Client: This site on carbonic anhydrase is mostly loops, with nonpolar side chains scattered among charged ones. How does a binder cover the former without stranding the latter away from water?

The target: MKKLKYLSVLTTLVSSIALADEAGEWSYDKELGPAHWAQLNSKYASCSGLNQSPINIDKTIKSELEPLKFDYKDQATVKDIVNLGHTVQVNFEAGAKLIVDGKTFNLKQFHLHTPSENLIKGKQYPLEMHMVHVSDDGELAVIGVMFDEGKSNISLAKVMADFPRKSGDVKVPQSKIIASDFLITKQAYYRFNGSLTTPPCTEGVRWLVMKDIQQASKEQIKAFSDSIGHSNSRPVQKIGARPILE

The starting 70-residue minibinder: MSKSESRKYAKAFIEVLKAAYGPKDEGYKSLYEQTKSMDVEELKNFLKENFAEEAFESTKASLAEKGFYL

Modelled complex:
Amino acid sequence: MKKLKYLSVLTTLVSSIALADEAGEWSYDKELGPAHWAQLNSKYASCSGLNQSPINIDKTIKSELEPLKFDYKDQATVKDIVNLGHTVQVNFEAGAKLIVDGKTFNLKQFHLHTPSENLIKGKQYPLEMHMVHVSDDGELAVIGVMFDEGKSNISLAKVMADFPRKSGDVKVPQSKIIASDFLITKQAYYRFNGSLTTPPCTEGVRWLVMKDIQQASKEQIKAFSDSIGHSNSRPVQKIGARPILE
Amino acid sequence: MSKSESRKYAKAFIEVLKAAYGPKDEGYKSLYEQTKSMDVEELKNFLKENFAEEAFESTKASLAEKGFYL
């Protein structure tokens, strides 16, 4: 409720309220788009930081990275599927865990981007999933899974069976969604330090982009794209001084 | 250069990486083993080959701040 009609009577108070409300908005387009995020709100200052995501995964340093150690057994219960307007997000109850750097990260949610945000050797994929994990002390680890266009993805079909099609919609799925089904073939990955790819663009995120490329059908990709009505990919950011390990 | 100096350069390089990724990563052991016997020119070329130009220059500057010159 913008109350510019009250400016003549309550100008100072209405102006303060209106400015605070607008400072919280962001989008992928025009004046609220990615190029402007850092200036939209002081809480988004990290969006102009030096360790931003996504990136083009290009030059890498070969290292003997430990295989990902995780326990995503059937105990990872889905809470709900939410259309946030800028993505669709599957939220989990506690129970699924990832071990990185000897630290435990709890799976909180995964969500989708079309087209992919990260590039692999310059290639942008039609769909990317981000599996977001949080440690007890608030650190973030994100697994990225790329999907190329191809055969229908059986695991993604379970997400799509009760899919929230409009911003604000919430569904409780009838199908059992198993997060580890998206990680089942190979556990080789690229690793780099990055950020959340939306405001507040928080840095210090461990990024683990899987080398295994999944497939999704054109119809599955379109169903997601239609549910948000636009692409939701932040442009690639400069790698800066960050090494990319593999 | 001596074996001891090569190891000091490699350790300094690993410390620059630890600043970027935190202190625990099994990849650091592999990277140290790959670089511990490199002379300065070999380490410089390793970094140029494995880092984008901006990342190489920043790593070189970080090493110089620690007293290690490429």
């Amino acid at each position: 409720m913008k109350k510019l009609k009250y400016l003549s009577v309550l100008t100072t108070l209405v102006s303060s309220i209106a400015l605070a409300d607008e400072a919280g908005e962001w989008s992928y387009d025009k004046e609220l788009g990615p190029a402007h995020w850092a200036q939209l709100n002081s809480k988004y200052a990290s969006c102009s930081g030096l360790n931003q995501s996504p990136i083009n995964i290009d030059k890498t340093i070969k290292s003997e990275l430990e295989p990902l150690k995780f326990d995503y057994k059937d105990q990872a219960t889905v809470k709900d599927i939410v259309n946030l307007g800028h993505t669709v997000q599957v939220n989990f109850e506690a129970g699924a865990k990832l071990i990185v750097d000897g630290k435990t990260f709890n799976l909180k949610q995964f969500h989708l981007h079309t087209p992919s945000e990260n590039l692999i050797k310059g290639k942008q994929y039609p769909l990317e999933m981000h599996m977001v994990h949080v440690s007890d002390d608030g650190e973030l680890a994100v697994i990225g899974v790329m999907f190329d266009e191809g055969k229908s993805n059986i695991s993604l079909a379970k997400v799509m069976a009760d899919f929230p099609r409009k911003s604000g919609d919430v569904k409780v799925p009838q199908s059992k969604i198993i997060a580890s089904d998206f990680l089942i073939t190979k556990q080789a990955y690229y690793r780099f330090n990055g950020s959340l790819t939306t405001p507040p663009c928080t840095e210090g995120v461990r990024w683990l982009v899987m080398k295994d490329i999944q497939q999704a059908s054109k119809e599955q990709i379109k169903a997601f794209s239609d549910s948000i009505g636009h692409s939701n990919s932040r442009p690639v950011q400069k790698i800066g001084a960050r090494p990319i390990l593999e | 250069m001596s074996k001891s100096e090569s190891r000091k350069y490699a350790k300094a390089f690993i410390e620059v990486l630890k600043a970027a990724y935190g202190p625990k990563d099994e990849g650091y052991k592999s990277l140290y083993e790959q670089t511990k016997s490199m002379d300065v020119e070999e380490l410089k070329n390793f970094l140029k080959e494995n880092f984008a130009e901006e990342a190489f220059e920043s790593t070189k500057a970080s090493l110089a701040e620690k007293g290690f010159y490429l």

Consultant: We can weigh each variant against the current lead, the best design so far. Every structure and outcome here is a model's prediction rather than an experimental result. Mutations are always in the binder.

Client: Explain what Ala20Arg, in helix 1, does to binding.

Consultant: It impairs predicted binding. Ala20 hydrogen-bonds through its backbone to target Asn193. The arginine cannot be placed reliably, so the cause is unclear.

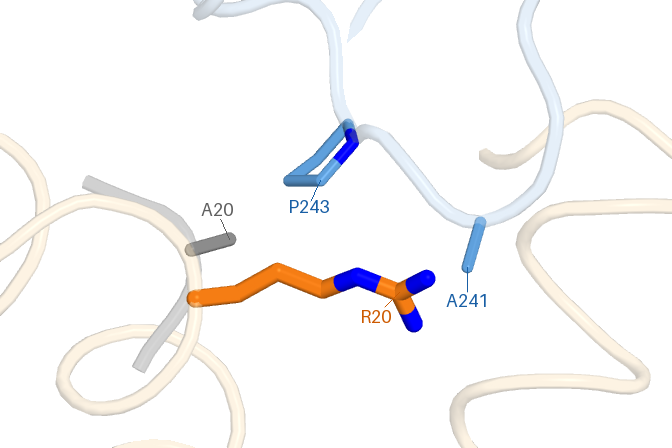
Ala20Arg, overlaid on the earlier pose near target Ala241 and Pro243, with the old side chain gray, the new orange and the target blue. Each close-up shows one of several predicted models, with close polar atoms joined by dashes; the text goes by what most predictions agree on, which may be fewer bonds.

Client: Is Ser30Asn, in helix 2, likely to gain or lose affinity?

Consultant: Likely neither; predicted affinity holds. Serine rests against target Ser63 and Glu64, asparagine only against Glu64. Serine stays.

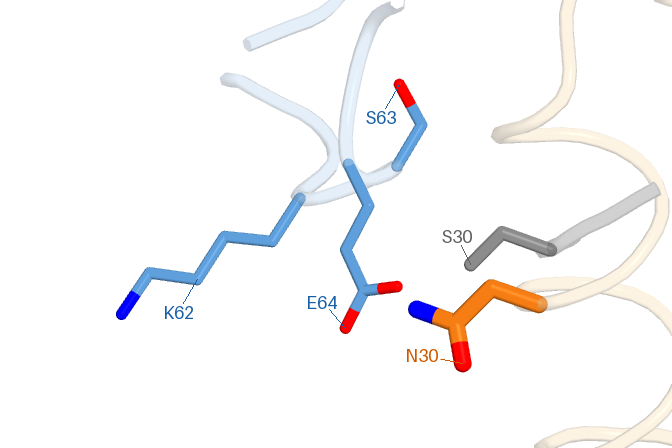
Ser30Asn beside target Lys62, Ser63 and Glu64.

Client: What does Glu54Gln, in helix 4, do to affinity?

Consultant: It lowers the computed affinity. Glutamate lies against target Gly240. Glutamine is similar in shape but uncharged, and its position is too uncertain to explain the loss.

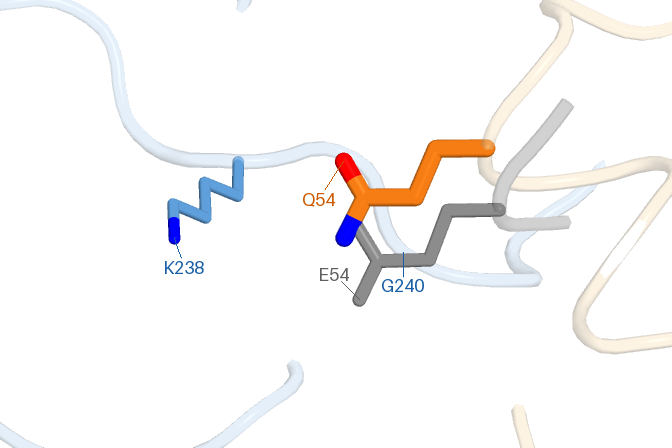
Glu54Gln near target Lys238 and Gly240.

Client: Would you keep Glu54Lys or drop it?

Consultant: Drop it; predicted binding suffers. Nearby target Lys238 might repel the reversed charge, but the new side chain has no dependable placement.

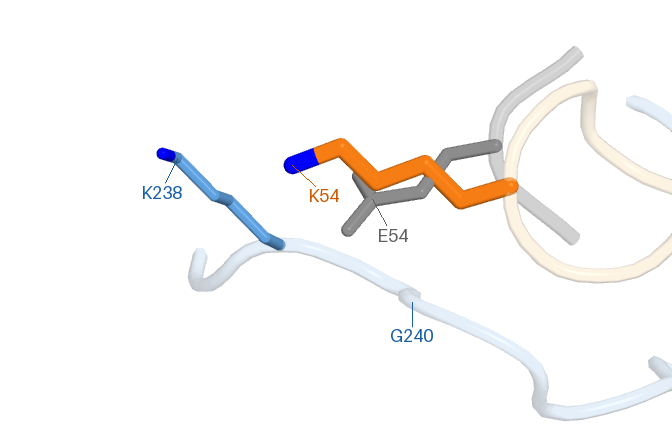
Glu54Lys near target Lys238 and Gly240.

Client: Does Tyr21Gln in helix 1, paired with Glu26Ser in the following loop, gain affinity?

Consultant: Yes, modelled affinity improves, making this the current lead. Tyrosine touches target Phe192, Asn193 and Pro243, hydrogen-bonding to the proline's backbone; glutamine meets Asn193 and Arg242. Glu26 sits near the like-charged target Glu66, whereas serine hydrogen-bonds to target Asp101 and Arg191. Less repulsion may help, but the binder also shifts, and neither mutation can be credited alone.

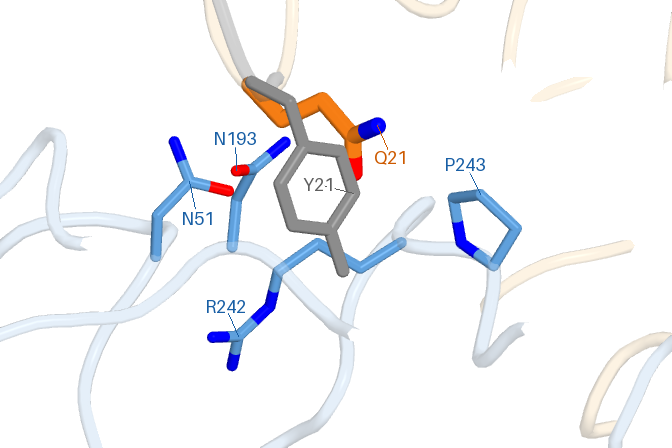
Tyr21Gln, with the old binder overlaid on the new pose, near target Asn193, Arg242 and Pro243.

Client: Explain how Glu54His affects binding.

Consultant: It severely impairs predicted binding. Glutamate now touches target Lys238 and Gly240. Histidine's position is unresolved, leaving the size of the loss unexplained.

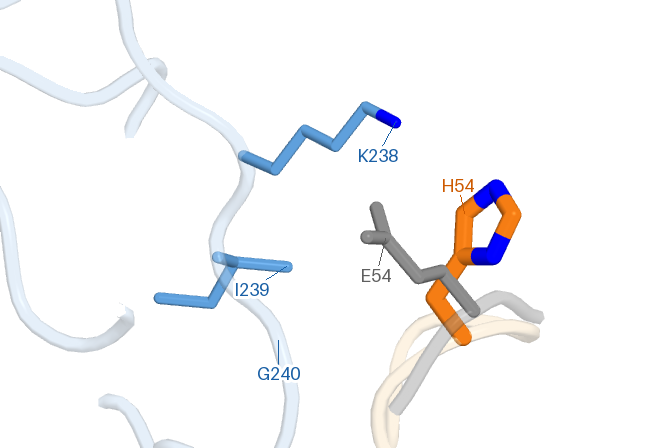
Glu54His beside target Lys238, Ile239 and Gly240.

Client: Assess whether Phe51Leu, in the loop after helix 3, gains or loses affinity.

Consultant: A large gain is predicted, and it carries forward. Both side chains contact target Ile61 and Pro243, but the binder repositions. The smaller, branched leucine may fit that nonpolar surface better than a flat ring.

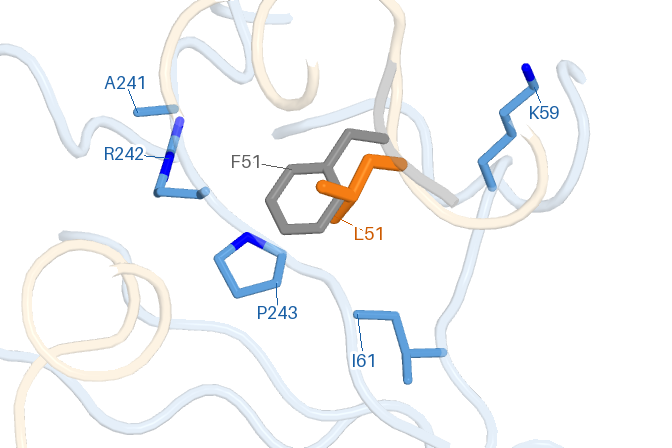
Phe51Leu with target Lys59, Ile61 and Pro243.

Client: What does Leu31Val, in helix 2, do to affinity?

Consultant: It raises predicted affinity and joins the current lead. Valine retains leucine's contact with target Ile61 and adds Ser63, which binder Ser30 now also reaches. Perhaps the shorter side chain lets the helix settle closer.

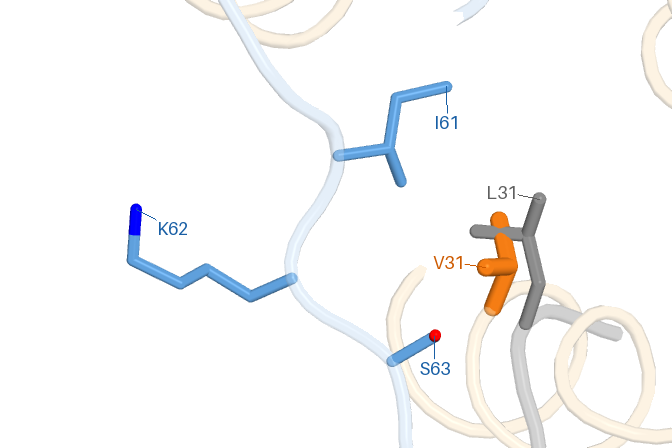
Leu31Val beside target Ile61, Lys62 and Ser63.

Client: Keep or drop Glu54Tyr?

Consultant: Either way; computed binding hardly shifts, so glutamate stays. Tyrosine preserves the contact with target Gly240 and adds Ala241, while helix 1 contacts rearrange. A negative charge therefore seems dispensable here.

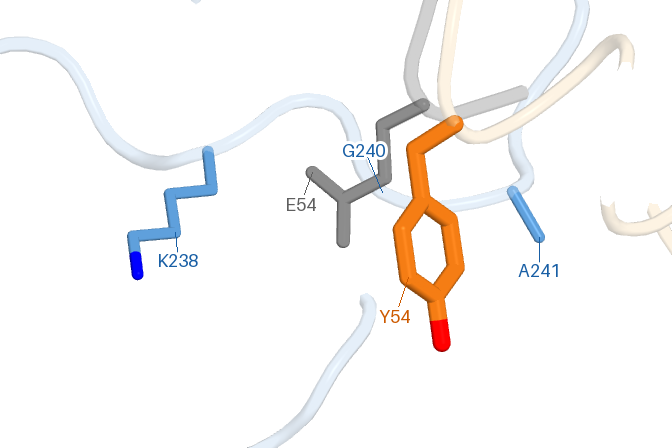
Glu54Tyr near target Lys238, Gly240 and Ala241.

Client: Is Leu51Ala a gain-of-affinity mutation?

Consultant: No, it sharply reduces predicted affinity. Alanine loses target Ile61 and Pro243 and merely grazes Lys59. A methyl group is probably too short to span the patch that leucine covers.

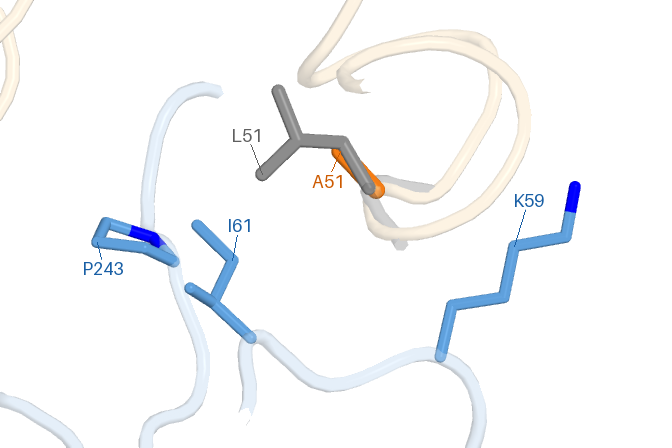
Leu51Ala with target Lys59, Ile61 and Pro243.

Client: Explain what Gly27Arg, in the loop before helix 2, does to binding.

Consultant: It greatly weakens modelled binding. Glycine only brushes target Ser63 and Glu64. Arginine reaches target Leu65, Arg191 and Leu245 and forms a salt bridge with Asp101, but brings its positive charge near Arg191. That repulsion, or the loss of glycine's backbone freedom, may outweigh the added contacts.

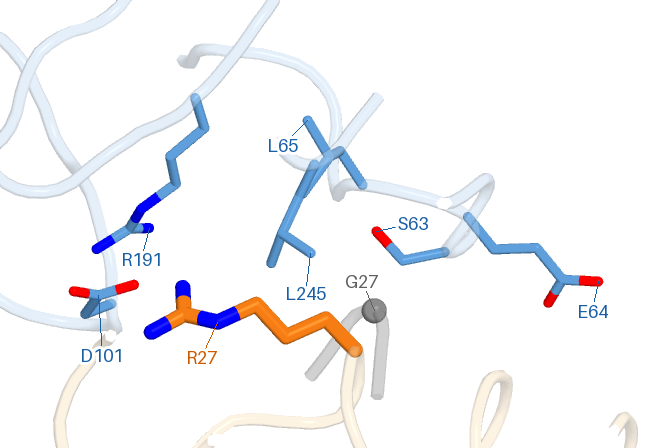
Gly27Arg among target Leu65, Asp101, Arg191 and Leu245.

Client: Is Gln21Leu likely to gain or lose affinity?

Consultant: It is expected to gain, and becomes the current lead. By now glutamine touches target Asn51 and makes a backbone hydrogen bond to Asn193. Leucine instead nestles against target Phe192, Pro243 and Leu245, its backbone bonding to Arg191. Shielding those nonpolar side chains from water plausibly explains the gain.

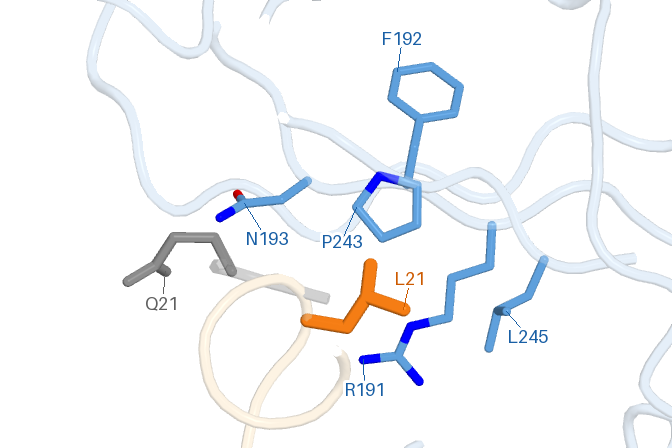
Gln21Leu, with the old binder overlaid on the new pose, near target Phe192, Pro243 and Leu245.

Client: What does Lys24Arg, in the loop after helix 1, do to affinity?

Consultant: Nothing meaningful; predicted affinity holds steady. Both positive side chains lean on target Asp101, and lysine stays.

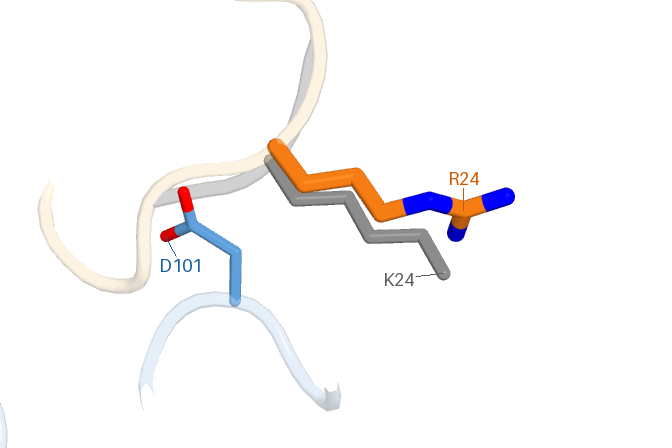
Lys24Arg beside target Asp101.

Client: Would you keep or drop Asp25Ala, next along that loop?

Consultant: Keep it; computed binding improves. Aspartate forms a salt bridge with target Arg191 but sits near the negative target Asp101. Alanine scarcely reaches either. Repulsion and the cost of shedding water may exceed what the bridge repays.

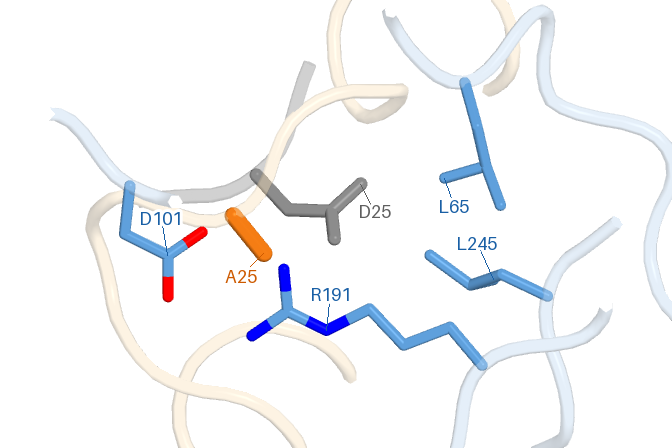
Asp25Ala near target Asp101 and Arg191.

Client: Is Leu51Tyr a gain-of-affinity mutation?

Consultant: No, predicted affinity falls. Tyrosine still meets target Ile61 and Pro243, but binder Phe13 loses its contact with Ile61. As with phenylalanine, the ring may be too bulky.

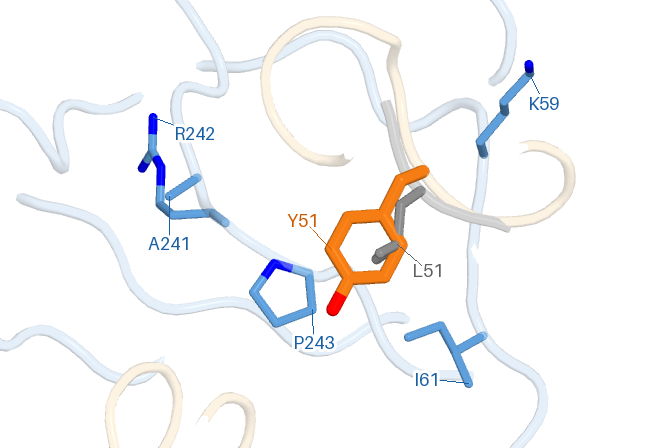
Leu51Tyr with target Lys59, Ile61 and Pro243.

Client: Which design ranks highest overall?

Consultant: The one carrying Tyr21Leu, Asp25Ala, Glu26Ser, Leu31Val and Phe51Leu. It is predicted to bind far better than the start, with a confidently modelled interface.

Its sequence: MSKSESRKYAKAFIEVLKAALGPKASGYKSVYEQTKSMDVEELKNFLKENLAEEAFESTKASLAEKGFYL

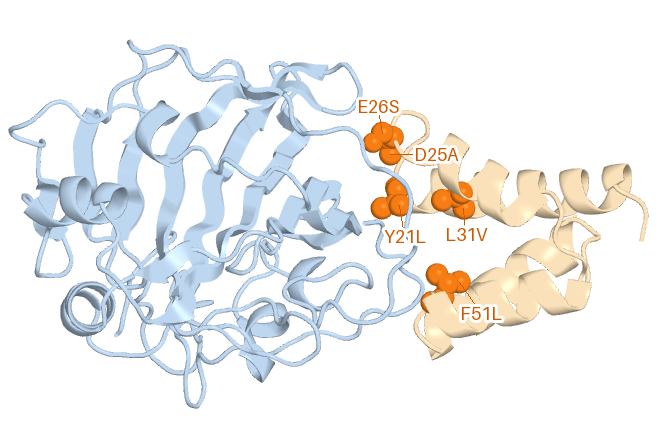
The final complex, with the target pale blue, the binder pale orange and side chains that differ from the start as orange spheres.

Client: So what does this target want from a binder?

Consultant: The predictions favor moderately sized nonpolar side chains over target Ile61, Phe192, Pro243 and Leu245: leucine at binder positions 21 and 51 and valine at 31, alongside Phe13, Leu17 and Ala20. Around them, binder Gln34, Asn50 and Ala55 hydrogen-bond to the target's loop backbone.

Near target Glu66, Asp101 and Arg191, they favor small, uncharged residues at binder positions 25 to 27, although Ser26 is never assessed alone. Binder position 54 accepts glutamate or tyrosine, but fares worse with glutamine, lysine or histidine. The predictions also argue against arginine at 20 or 27, alanine or an aromatic ring at 51, and salt bridges that bring like charges together.